Engineer: A tryptophan just ahead of two cysteines marks this site on thioredoxin from Bifidobacteriaceae.

The target sequence is: MATHAVTSQDFNQVVESNDLVFVDFWATWCGPCRAFGPTFEKASEANPDVYFAKVDIDQNPDLATAAKVQAVPTLMVVKKQQIIFQQAGALRASDLDDLISQAKALDMDAAASDGDTASSGDAKVKTPSSQSER

The starting minibinder is: PPPPGSSPGVGKRDLLYNVLDELYRERRGRLSDEDWELIKRRLQERYPWFDPEFAEENKEEFKEMIREFLRQQ

Co-folded model of the target and the binder:
């Protein structure tokens, strides 16, 4: 298994230590989450250079709230500590593969220079601790 | 409402409490953990990703949360 269970306590370190992180917000009571899990796992095995995180929203409510998760599953992509994609609903394997390719190809330095990143309205989620909840 | 404790969460407890709040008002406070089948059906109707088989397998946990909700009313 190449996916990692991630909690609110270690999410910040994960995002800081890895240039590209895919996050699956899921719950045990969510039928589509069980269907998406194998797709996410296969992608993690095919892309060892990318960090694949699974966040159980019942065990990590603060993180789910900070990410503004309103439905499960929700896929979030963080590149160089910026949210570049967030969408509710399971992706088909082909769509997930396309998204991974796009995320790897995204030049954050070029995108950051003009401010047209996908994070312009929604890139506020860093970690629960960095949200100043304390 | 303030951010702490009032955030619109999507955890198991949050979804259940949303449904319980609706049902409690609709039934004018006539709601108990014995209304499990009604509550489970409303959860499935409101949240299409909610798995009723999981709820049944974990019924006691849900009933504890239902009783907790009712104590706060």
């Amino acid at each position: 298994m190449a996916t990692h269970a991630v909690t609110s306590q270690d999410f910040n370190q994960v995002v800081e230590s890895n240039d590209l992180v895919f996050v699956d917000f899921w719950a045990t009571w969510c039928g589509p989450c069980r269907a998406f899990g194998p797709t996410f796992e296969k992608a993690s095995e095919a892309n060892p250079d990318v960090y694949f995180a699974k966040v159980d929203i019942d065990q990590n409510p603060d993180l789910a709230t900070a990410a503004k998760v309103q439905a499960v599953p929700t896929l979030m992509v963080v590149k160089k500590q910026q949210i570049i994609f967030q969408q509710a609903g399971a992706l088909r394997a082909s769509d997930l593969d396309d998204l991974i390719s796009q995320a790897k190809a995204l030049d954050m330095d070029a995108a950051a220079s003009d401010g047209d990143t996908a994070s312009s309205g929604d890139a506020k989620v860093k970690t629960p601790s960095s949200q100043s909840e304390r | 409402p303030p951010p702490p404790g009032s955030s619109p969460g999507v955890g198991k407890r949050d979804l259940l409490y949303n449904v319980l709040d609706e049902l409690y008002r609709e039934r004018r406070g006539r709601l108990s953990d014995e209304d499990w089948e009604l509550i489970k059906r409303r959860l499935q109707e409101r949240y299409p990703w909610f798995d009723p088989e999981f709820a049944e397998e974990n019924k006691e946990e849900f009933k504890e949360m239902i009783r907790e909700f009712l104590r706060q009313q």

Analyst: That is the target's Trp29, in a loop. All structures and outcomes here are computed, with no experiment behind them.

Engineer: What does D51L do to the binder?

Analyst: Asp51, in a binder loop, forms a salt bridge with target Arg34 and a backbone-to-backbone hydrogen bond with Trp29. The change is predicted to be deleterious. No reliable pose emerges, plausibly because leucine cannot pair with the arginine's charge.

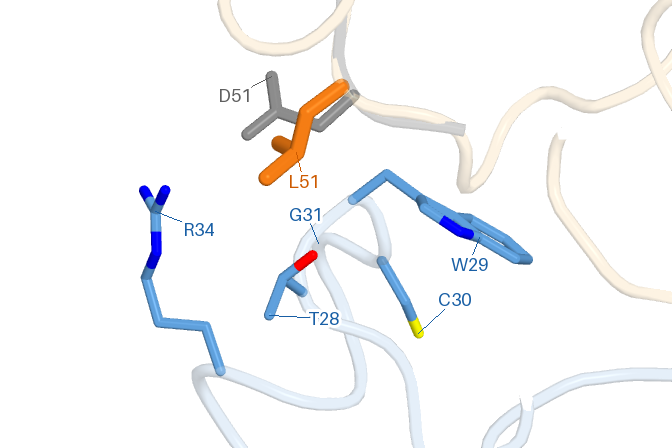
D51L is shown with the old side chain gray, the new one orange, and target Thr28, Trp29, Cys30, Gly31 and Arg34 blue. These views use one predicted model apiece and draw its polar contacts as dashes; only those that persist from model to model count as bonds in the text.

Engineer: And K12S, in the binder's first helix?

Analyst: Lys12 lies against target Trp29 and Asp58, with a backbone hydrogen bond to the latter. This design is a far poorer predicted binder. Its placement is uncertain, and serine may lack the reach and charge that suit those neighbours.

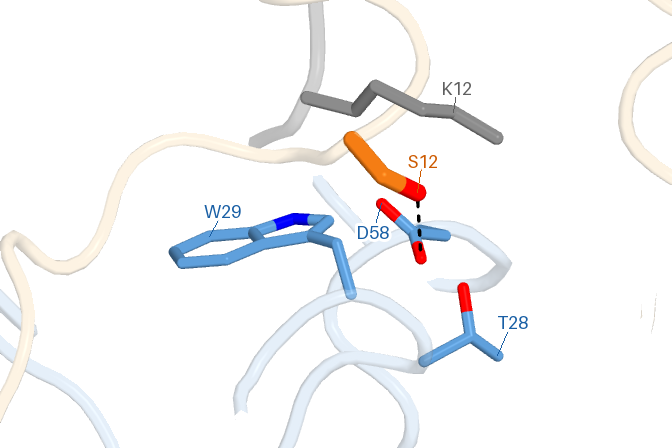
K12S is shown with target Thr28, Trp29 and Asp58.

Engineer: What about W49M?

Analyst: The binder's loop residue Trp49 touches target Trp29, Cys30, Pro32, Ala71 and Val72, and its backbone hydrogen-bonds to that of Gly31. The change is predicted to be beneficial, giving a new running best. Met49 loses Ala71 and Val72 but keeps the rest. A flexible chain may fit beside the cysteine more easily than a rigid double ring.

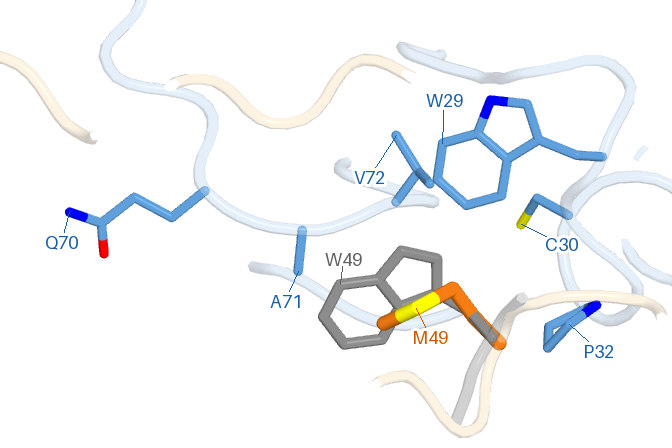
W49M is shown with target Trp29, Cys30, Pro32, Ala71 and Val72.

Engineer: With Met49 carried forward, how does F50T fare?

Analyst: Phe50, next along the binder loop, rests on target Trp29. Threonine is predicted to be strongly deleterious. The complex has no dependable pose, perhaps because a small polar side chain covers the tryptophan poorly.

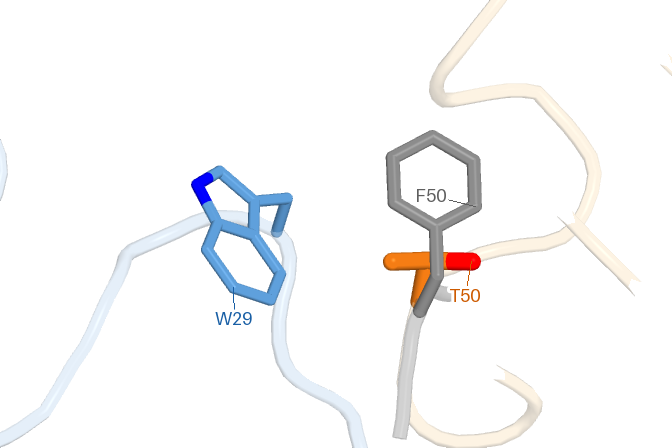
F50T is shown with target Trp29.

Engineer: What happens with K12Y?

Analyst: This replaces the binder lysine lying along target Trp29 and Asp58, and yields a much poorer predicted binder. No clear arrangement emerges. Tyrosine is large, so size alone seems unable to replace a flexible, positive chain near the aspartate.

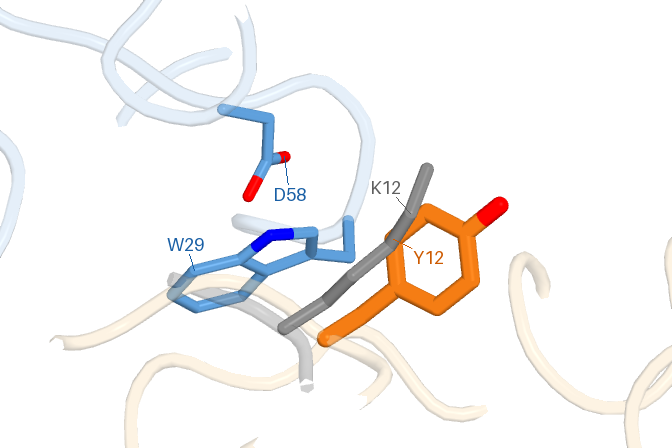
K12Y is shown with target Trp29 and Asp58.

Engineer: How about V10E and G11Y together?

Analyst: In this binder loop, Val10 contacts target Ile57, Val69 and Gln70, while Gly11 only grazes Trp29, Ile57 and Asp58. The pair is predicted to be strongly deleterious, leaving the pose unresolved. Charge on a greasy patch or bulk in place of glycine could be responsible, but their effects cannot be separated.

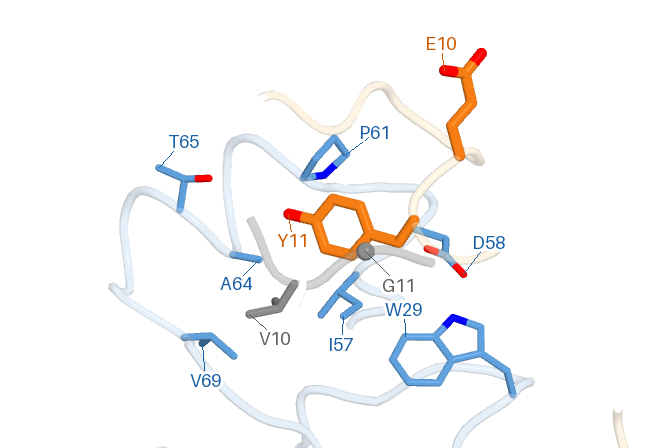
V10E and G11Y are shown with target residues including Trp29, Ile57, Asp58 and Val69.

Engineer: And K12F?

Analyst: Again the binder gives up the lysine beside target Trp29 and Asp58. It is a far poorer predicted binder, with no trustworthy placement. Serine, tyrosine and phenylalanine all lack lysine's charge and long flexible chain, so either feature may matter.

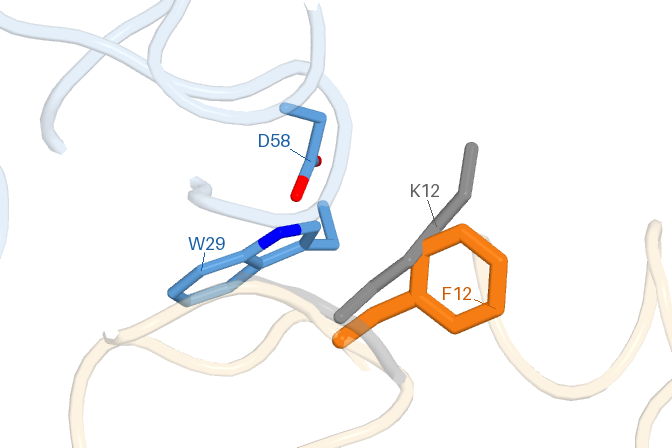
K12F is shown with target Trp29 and Asp58.

Engineer: What does L15F do?

Analyst: Leu15, also in the binder's first helix, leans on target Trp29. The change is predicted to be highly deleterious. There is no settled pose to inspect, though a ring may crowd a space that suits leucine.

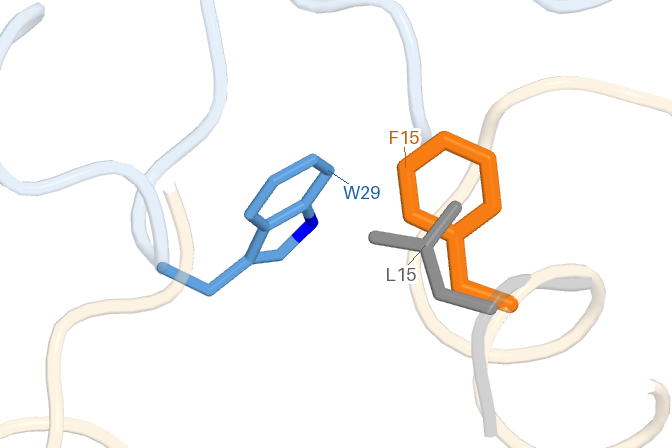
L15F is shown with target Trp29.

Engineer: And F54Y, in the binder's third helix?

Analyst: Phe54 sits against target Thr28 and Trp29. This design is a better predicted binder and becomes the running best. Tyr54 keeps both contacts and adds a hydrogen bond to Thr28, which probably explains the gain.

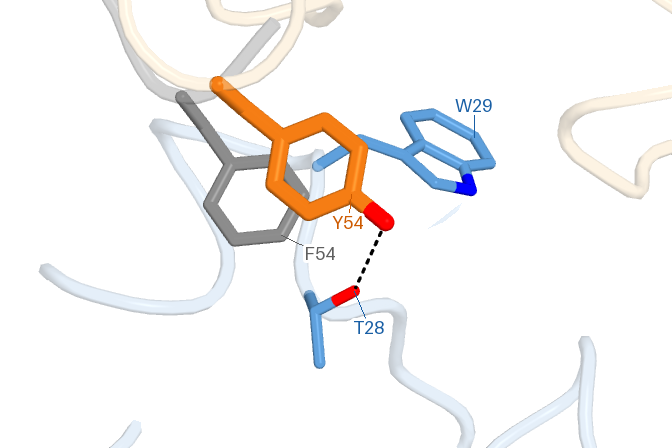
F54Y is shown with target Thr28 and Trp29.

Engineer: On top of Met49 and Tyr54, what does G11M do?

Analyst: Binder Gly11 makes only glancing contact with target Trp29, Ile57 and Asp58. Methionine is predicted to be strongly deleterious. It reaches target Pro61, a contact that does not explain the loss. The loop may need glycine's small size or backbone freedom.

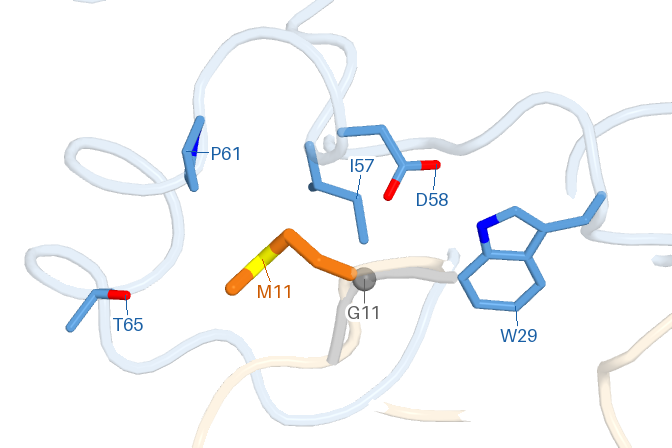
G11M is shown with target Trp29, Ile57, Asp58, Pro61 and Thr65.

Engineer: What about L15Y with F50Y?

Analyst: Binder Leu15 and Phe50 both touch target Trp29. The result is a much poorer predicted binder. Both tyrosines still meet Trp29, and Tyr15 adds a hydrogen bond to the target's Gln70 backbone. Extra bulk or partly buried hydroxyls may outweigh that bond, though neither change can be singled out.

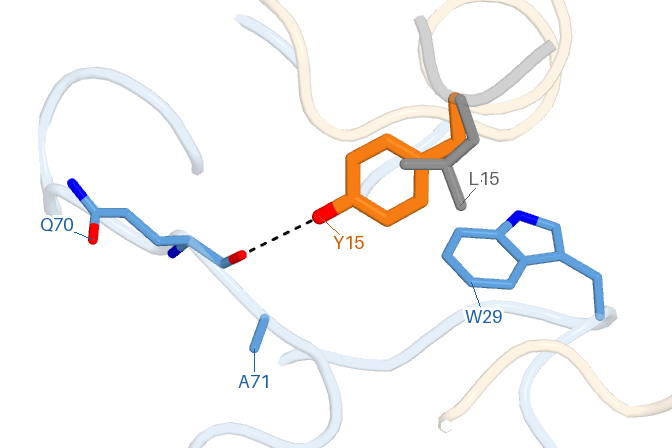
L15Y is shown with target Trp29, Gln70 and Ala71.

Engineer: How do D51S and Y54R fare together?

Analyst: Binder Asp51 pairs with target Arg34 and bonds to the Trp29 backbone, while binder Tyr54 engages Thr28 and Trp29. The combination is predicted to be severely deleterious, and no credible pose results. Removing an acid and adding a positive charge near Arg34 may be unfavorable, as may losing the ring.

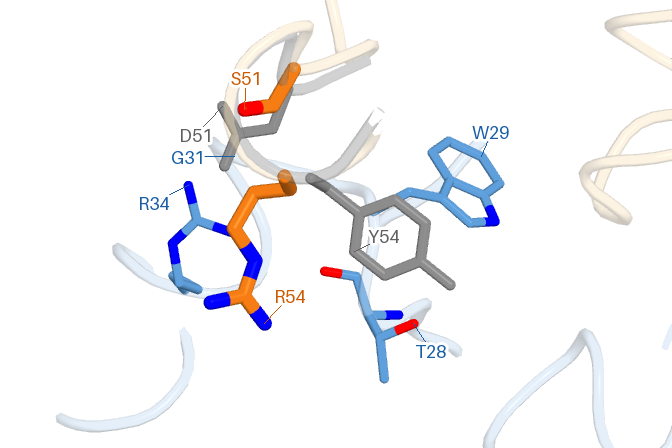
D51S and Y54R are laid onto the earlier design's pose, beside target Thr28, Trp29, Gly31 and Arg34.

Engineer: And D51M with Y54A?

Analyst: These replace the same binder partners of target Arg34, Thr28 and Trp29. This too is a far poorer predicted binder, with its placement undetermined. No positive residue is added here, which suggests that losing the acid and the tyrosine together is costly in itself.

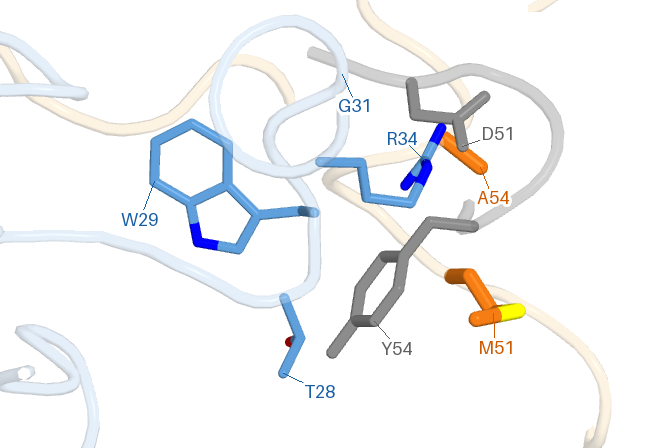
D51M and Y54A are laid onto the earlier design's pose, beside target Thr28, Trp29, Gly31 and Arg34.

Engineer: What comes of V10I with Y54Q?

Analyst: Binder Val10 meets target Ile57, Val69 and Gln70, and binder Tyr54 covers Thr28 and Trp29, hydrogen-bonding to the threonine. The pair is predicted to be deleterious. Ile10 keeps valine's contacts and adds target Ala71, whereas Gln54 touches target Arg34 instead of tyrosine's partners. The lost ring and hydrogen bond seem the likelier cause, but isoleucine is not assessed alone.

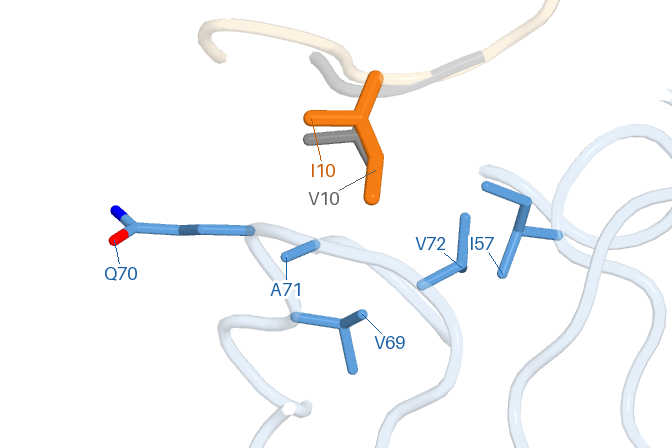
V10I is shown with target Ile57, Val69, Gln70, Ala71 and Val72.

Engineer: What about F50V?

Analyst: Binder Phe50 lies on target Trp29. The change is predicted to be neutral, so the running best keeps phenylalanine. Val50 holds the same contact, suggesting that a ring is dispensable. Valine resembles threonine in shape, which points to polarity as the trouble with F50T, although that design also differs at position 54.

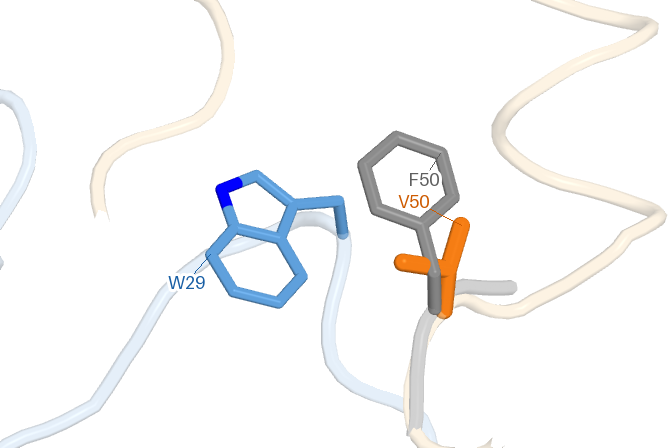
F50V is shown with target Trp29.

Engineer: And Q44V with F50M?

Analyst: Gln44, in the binder's second helix, has no consistent contact with the target, while Phe50 rests on target Trp29. The pair is predicted to be beneficial, and both enter the running best. Met50 stays on Trp29, and Val44 likewise lacks a steady partner. Methionine may mould to the tryptophan, or valine may act within the binder, so neither gets sole credit.

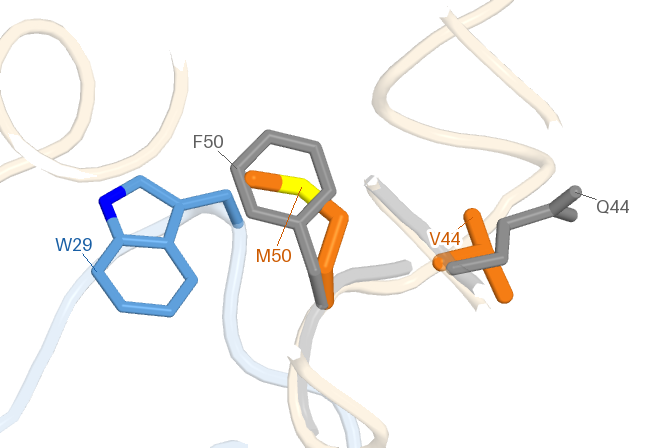
Q44V and F50M are shown with target Trp29.

Engineer: Which design is best overall?

Analyst: The one carrying Q44V, W49M, F50M and F54Y. It is a far better predicted binder than the start, with a confidently modelled interface.

Its sequence is: PPPPGSSPGVGKRDLLYNVLDELYRERRGRLSDEDWELIKRRLVERYPMMDPEYAEENKEEFKEMIREFLRQQ

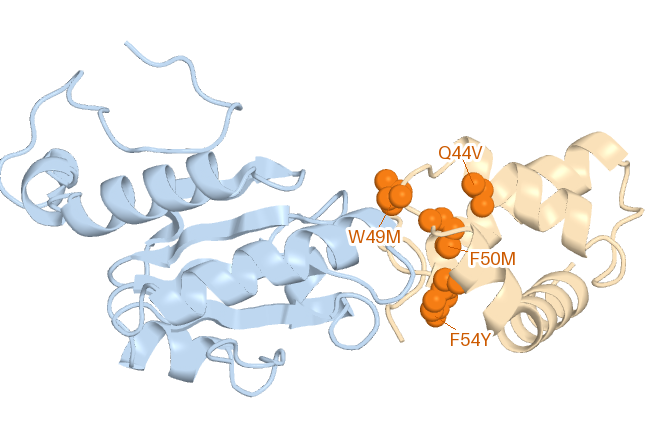
The whole final complex shows the target in pale blue and the binder in pale orange, with side chains that differ from the start as orange spheres.

Engineer: So what does this target want from a binder?

Analyst: The predictions favor surrounding target Trp29 with binder positions 12, 15, 49, 50 and 54. They prefer lysine at 12, leucine at 15, and methionine over tryptophan at 49, whose backbone bonds to target Gly31. Position 50 suits a nonpolar side chain, whether phenylalanine, valine or methionine. Tyrosine at 54 supplies both a ring and a hydrogen bond to target Thr28. Around that core, they favor aspartate at 51 facing target Arg34, valine at 10 against target Ile57 and Val69, and glycine at 11.

They disfavor serine or rings at 12, rings at 15, bulk at 11, threonine at 50 and loss of the acid at 51. Charge at 10 and nonaromatic residues at 54 also look unfavorable, though only from paired changes. Here, predicted binding seems to depend more on how well each side chain fits than on how many target residues it reaches.